Antibody variants against a glutaredoxin family protein

A cysteine, the first of a CXXC motif, sits where a loop runs into a helix on the target, a glutaredoxin family protein from Cystobacterineae. The binder is an antibody Fv directed at the surface around it. Every structure here is computed, and every gain or loss is a calculated estimate rather than a measurement.

Target sequence: MKVDIYSKPSCSLCDEAIDVVERVRARIPFELRIISILEDPAAMMAWRYDIPVVVMDGEPAFKHRVDEAAFEARLRRG

Starting Fv: VH: QVQLVQSGAEVKKPGASVKVSCKASGYTFTSHYMHWVRQAPGQGLEWMGYINTKHGRTKYNEKFKGKATMTSDTSASTAYMELSSLRSDDTAVYYCARKDLYTDGYDYWGQGTTVTVSS VL: DIVMTQSPSTLSASVGDRVTITCKASQSVYIVLAWYQQKPGKAPKLLISDVSKLQSGVPSRFSGSGSGTEFTLTISSLQPDDFATYFCQQEMGEPGTFGQGTKLEIK

The prefixes H: and L: mark the antibody's heavy and light chains, and residues without a prefix belong to the target. Numbering is sequential along each chain. Each trial is compared with the current lead, which at first is the starting Fv.

Trial 1. What does H:L101->F, an aromatic ring in place of a CDR-H3 leucine, do?

Result: The predicted effect is negative. The leucine rests against target L13, whereas the phenylalanine variant cannot be placed on the target with confidence. Both side chains are hydrophobic, so the ring's size or shape is the likelier problem. The starting Fv remains the current lead.

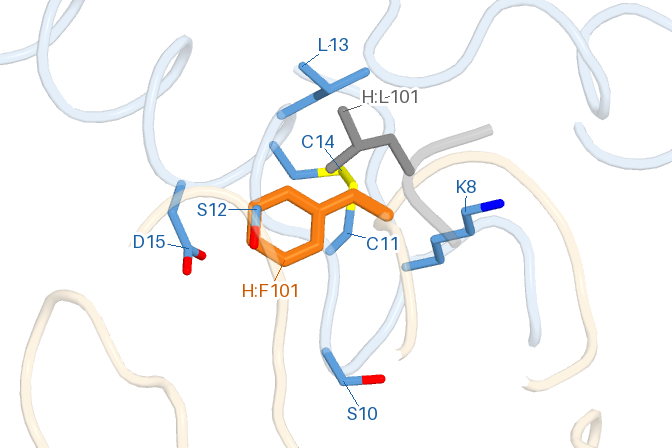
H:L101->F is overlaid on the earlier pose near target C11, S12 and L13, with the old side chain gray, the new one orange and target residues blue. Here and below, any dashes link polar atoms that lie close in one sampled model; only those that persist from model to model count as bonds in the text.

Trial 2. How does the combination H:H32->T/H:K99->H/L:D50->S fare?

Result: It ranks lower and is set aside. In the current lead, H:H32 in CDR-H1 grazes S12, H:K99 in CDR-H3 hydrogen bonds to S10, and L:D50 in CDR-L2 lies against Y49. The variant has no reliable bound structure. Shorter side chains may fail to reach these partners, but no single mutation can be blamed.

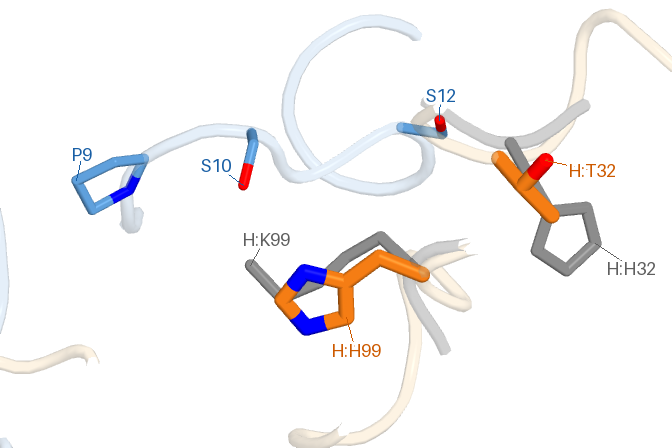
H:K99->H and H:H32->T are laid onto the earlier pose beside target P9, S10 and S12.

Trial 3. What follows from H:H55->N/H:L101->D/L:Y30->F, in CDR-H2, CDR-H3 and CDR-L1?

Result: The set is predicted to boost binding, and all three mutations enter the current lead. Where leucine only met L13, H:D101 fits against C11, S12 and L13, hydrogen bonds to the backbone of S12 and L13, and bonds through its own backbone to K8. S12 and L13 begin a helix, where exposed backbone NH groups typically welcome a carboxylate. This is a plausible source of the gain, although the trial does not isolate it.

Meanwhile, H:N55 gives up the histidine's faint contact with D19, L:F30 does not maintain the tyrosine's packing against P41 and M44, and H:Y33 loses its backbone hydrogen bond to S12.

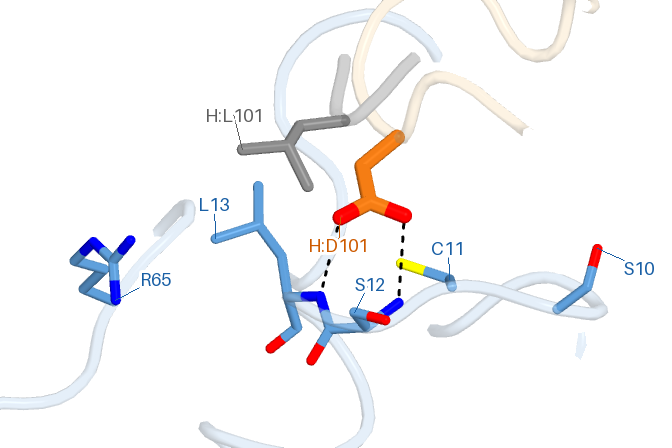
H:L101->D is shown with target S10, C11, S12 and L13.

Trial 4. How does the design respond to H:Y33->T in CDR-H1?

Result: The variant is expected to be a much weaker binder, so the tyrosine stays. H:Y33 spreads across S10, C11, S12 and D15 and hydrogen bonds to D15. With threonine, no dependable complex emerges, probably because so short a side chain cannot both cover this stretch and reach the aspartate.

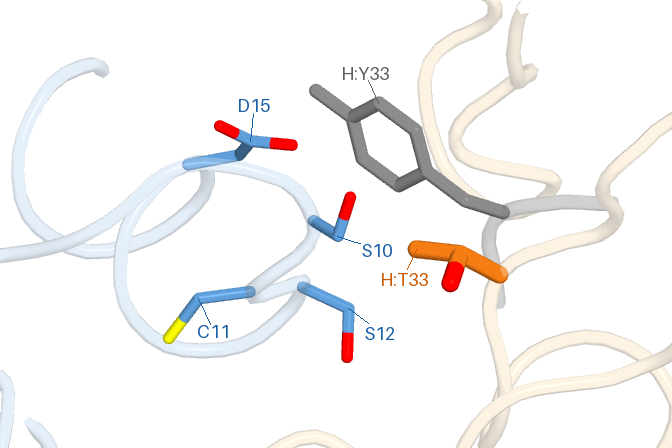
H:Y33->T appears beside target S10, C11, S12 and D15.

Trial 5. Where does H:K99->I/H:D101->N/L:I31->L rank?

Result: It ranks lower, and none of it is kept. H:I99 only brushes S10, to which the lysine hydrogen bonded. H:N101 retains contact with L13 but none of the aspartate's hydrogen bonds. In CDR-L1, L:L31 loses the isoleucine's contact with R48, and elsewhere H:Y33 slips off C11 and S12. Asparagine is about the size of aspartate, which suggests that charge matters at the helix start, though the other mutations may share the blame.

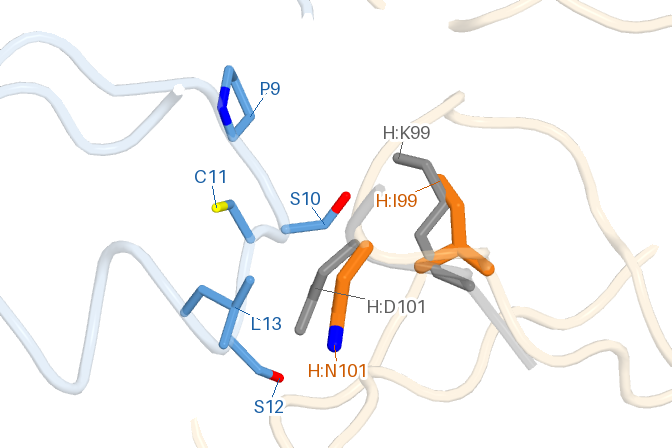
H:D101->N and H:K99->I are drawn with target P9 through L13.

Trial 6. What happens when H:Y33->E puts an acid in CDR-H1?

Result: The predicted effect is strongly negative, and the current lead stands. The model no longer settles on a binding arrangement. Glutamate lacks the flat ring that covers S10 through S12, and it would probably repel D15, the tyrosine's hydrogen bond partner.

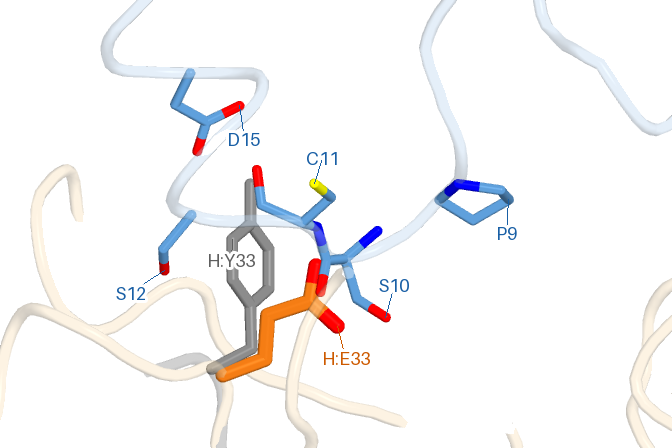
H:Y33->E is superimposed on the earlier pose near target S10, C11, S12 and D15.

Trial 7. What is the effect of L:V32->D in CDR-L1?

Result: It is predicted to diminish binding, and valine is retained. The valine makes a nonpolar contact with M44, while the aspartate variant's placement is uncertain. A methionine side chain offers a carboxylate little in exchange for lost water, which may explain the drop.

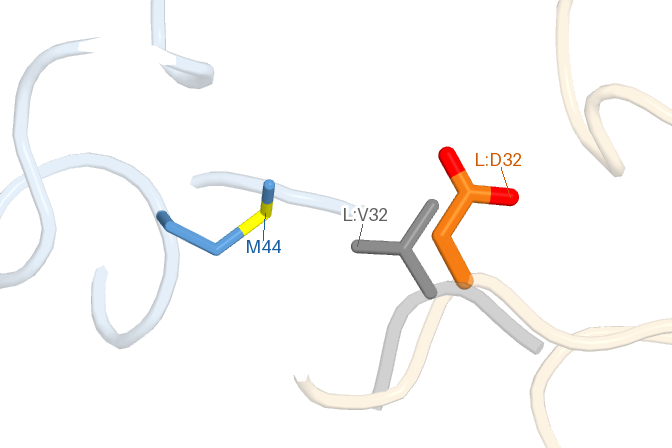
L:V32->D is shown next to target M44.

Trial 8. How does H:D101->Y compare with the current lead?

Result: It ranks far lower and is dropped. The aspartate tucks against C11 and hydrogen bonds to the backbone of S12 and L13, but tyrosine yields no trustworthy complex. This single mutation shows that the position matters, and the likely reason is that a bulky neutral ring cannot cap the helix as a small acid does.

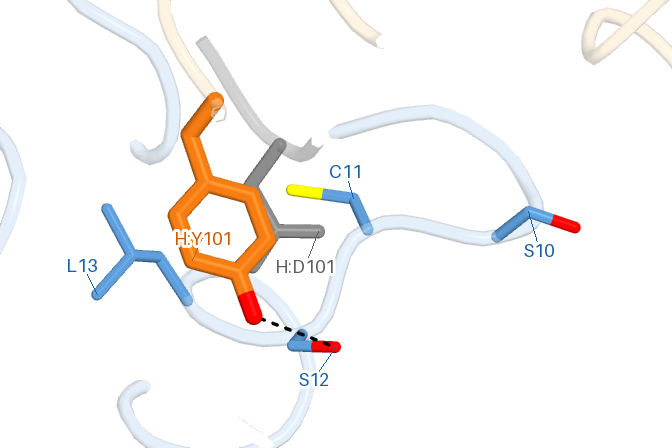
H:D101->Y appears with target S10, C11, S12 and L13.

Trial 9. What comes of H:D101->F/L:F30->E/L:M92->F?

Result: A much weaker binder is expected, so the current lead is unchanged. Beforehand, H:D101 holds the helix start, L:F30 has no lasting contact, and L:M92 in CDR-L3 leans on L38. The new contacts cannot be assigned with confidence. The loss agrees with the other aromatic replacements at H:101, but the light chain mutations may contribute too.

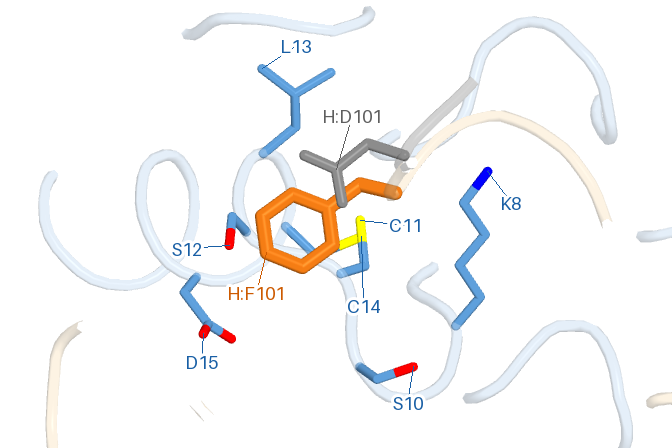
H:D101->F is overlaid on the earlier pose among target K8 and S10 through D15.

Trial 10. What does a positive charge, introduced by H:Y33->R, do?

Result: It is predicted to diminish binding sharply and is not kept. Arginine could in principle pair with D15, yet no convincing bound structure results. With threonine and glutamate also faring badly, the site seems to favor tyrosine's combination of a ring against S10 through S12 and a hydroxyl for D15.

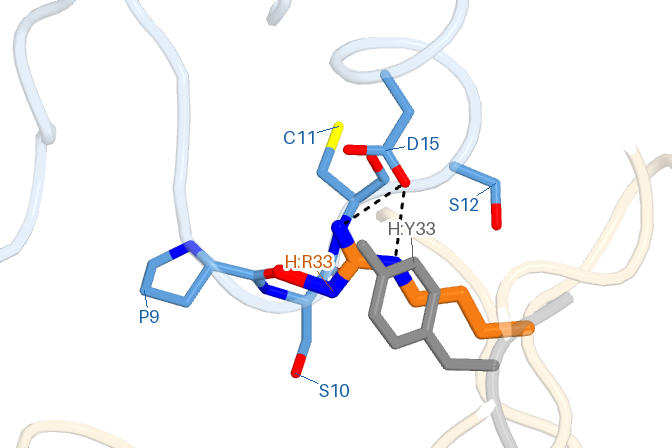
H:Y33->R is drawn near target P9 through S12 and D15.

Trial 11. How does H:K99->Y in CDR-H3 fare?

Result: The variant ranks far lower, and lysine stays. The lysine hydrogen bonds to S10, whereas the tyrosine variant's position on the target is unresolved. A rigid ring may fit poorly in a space that suits a slender, flexible chain.

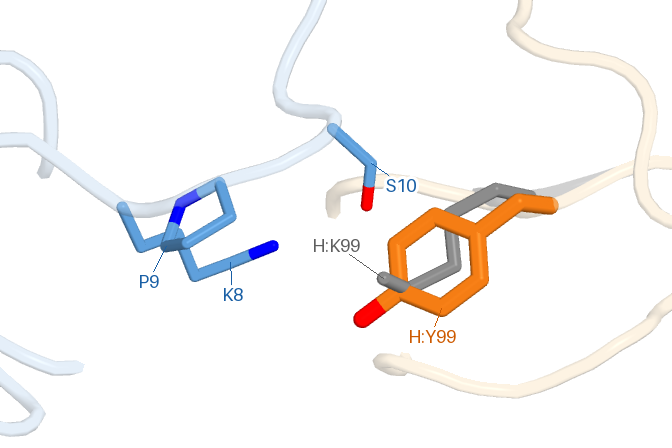
H:K99->Y is shown beside target K8, P9 and S10.

Trial 12. What changes with H:T103->R, further along CDR-H3?

Result: The predicted effect is strongly positive, and H:R103 joins the current lead. The threonine has no persistent contact, and the arginine itself only skims K8 and Y49. Its neighbor H:Y102, however, gains a backbone hydrogen bond to K8 and packing against target Y49 and D50. The hydrogen bond from H:K99 to S10 is lost, as is the packing of H:D101 against L13 and of H:Y102 against H64. The benefit appears to be indirect, perhaps through a reseating of the loop.

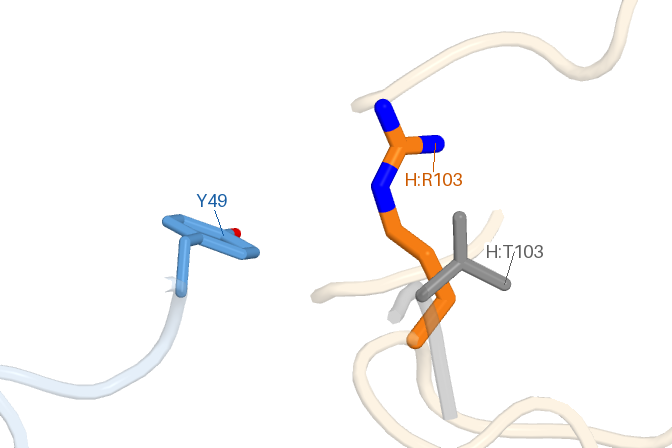
H:T103->R appears with target Y49.

Trial 13. What is the outcome of H:Y33->S/H:K99->T/H:Y102->F?

Result: This variant is expected to be a far weaker binder and is discarded. In the current lead, H:Y33 covers the cysteine region and H:K99 lightly touches S10. H:Y102 nestles among target L13, Y49, D50 and I51, with side chain hydrogen bonds to H64 and the backbone of I51. Phenylalanine lacks the hydroxyl for those bonds, but the variant gives no reliable complex, and losing H:Y33 could alone account for the fall.

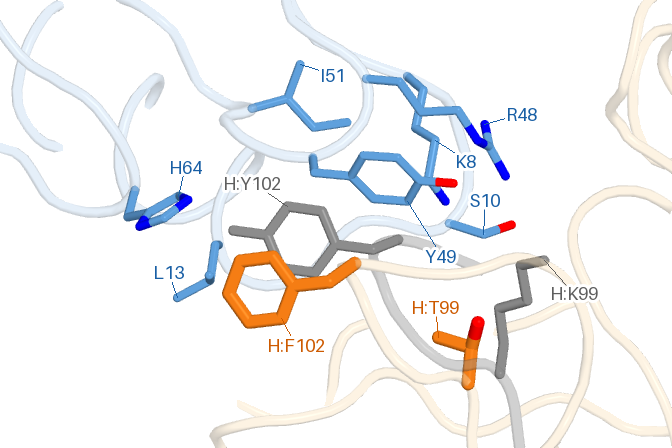
H:Y102->F and H:K99->T are shown with target K8, S10, L13, Y49, I51 and H64.

Trial 14. What does H:H32->T do on its own?

Result: The predicted effect is negative, so histidine remains. Either side chain makes only glancing contact with S12, but nearby H:H35 loses a hydrogen bond to S10. H:H32 may therefore help to shape CDR-H1 and position its neighbors.

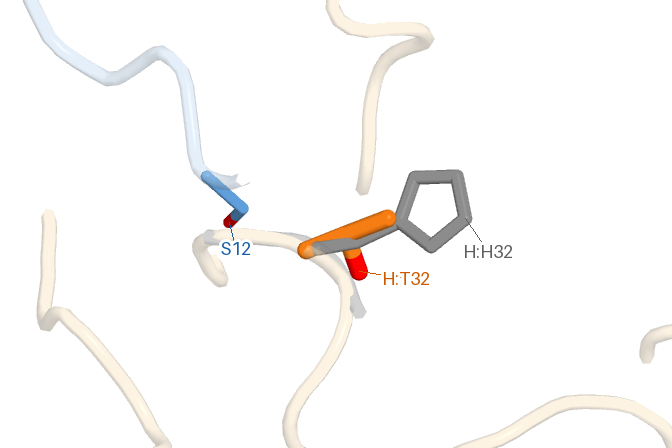
H:H32->T is drawn next to target S12.

Trial 15. How does L:D50->V in CDR-L2 affect the design?

Result: It is predicted to diminish binding greatly, and the aspartate is kept. Valine still lies against R48 and Y49, but it cannot form the aspartate's salt bridge to R48 or hydrogen bond to Y49. H:Y102 also loses the contacts it gained in trial 12. In exchange, H:D101 returns to L13, H:Y102 rests against H64 again, and H:D104 pairs with K8. The polar bonds of L:D50 thus seem to support the higher-ranking arrangement of CDR-H3.

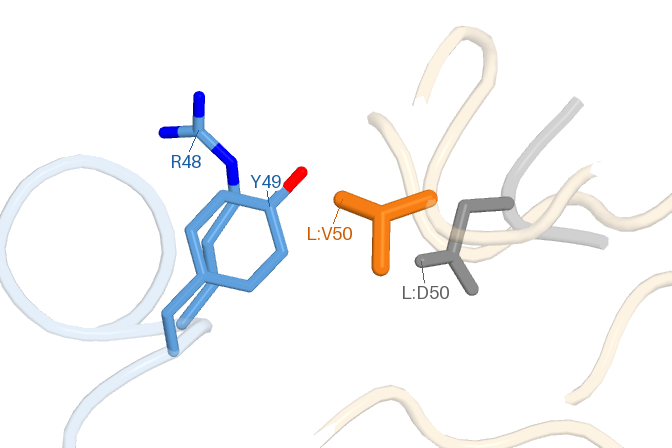
L:D50->V appears beside target R48 and Y49.

Trial 16. What happens when L:G96->Y adds a large side chain to CDR-L3?

Result: The variant ranks higher and becomes the current lead. Glycine makes no stable contact, and tyrosine only just reaches P9. The contacts do not explain the gain.

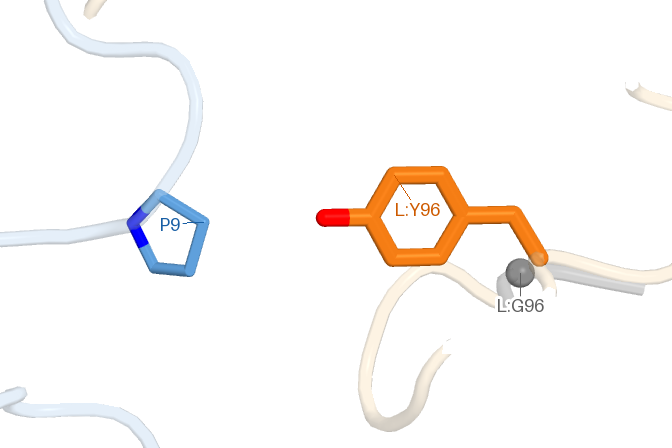
L:G96->Y is shown near target P9.

The best design overall carries H:H55->N/H:L101->D/H:T103->R/L:Y30->F/L:G96->Y. It ranks far higher than the starting Fv, and its interface is predicted with confidence.

Final Fv: VH: QVQLVQSGAEVKKPGASVKVSCKASGYTFTSHYMHWVRQAPGQGLEWMGYINTKNGRTKYNEKFKGKATMTSDTSASTAYMELSSLRSDDTAVYYCARKDDYRDGYDYWGQGTTVTVSS VL: DIVMTQSPSTLSASVGDRVTITCKASQSVFIVLAWYQQKPGKAPKLLISDVSKLQSGVPSRFSGSGSGTEFTLTISSLQPDDFATYFCQQEMGEPYTFGQGTKLEIK

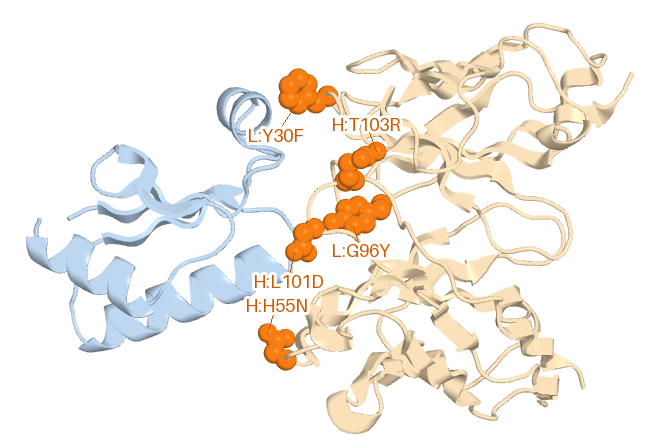
The whole final complex is shown with the target pale blue, the binder pale orange and the side chains that differ from the start as orange spheres.

Around the target's C11, the predictions favor a small acid at H:101 to bond with the backbone of S12 and L13, and a tyrosine at H:33 to cover S10 through S12 and reach D15. Hydrogen bonds from H:S31, H:H35 and H:N52 surround them. At the loop holding R48 and Y49, they favor an aspartate at L:50, where packing alone is a poor substitute. In the final model H:D104 also pairs with R48, and H:Y102 spans the two regions, apparently helped by arginine at H:103. Nonpolar L:F30, L:I31 and L:M92 cover the patch formed by L38, P41, M44 and M45, and tyrosine is preferred to glycine at L:96.

The predictions disfavor aromatic rings at H:101, small or charged replacements for H:Y33, an acid at L:32 and valine at L:50. They also favor keeping H:H32 and H:K99, even though neither bonds to the target in the final model and H:K99 lies close to the like charge of K8.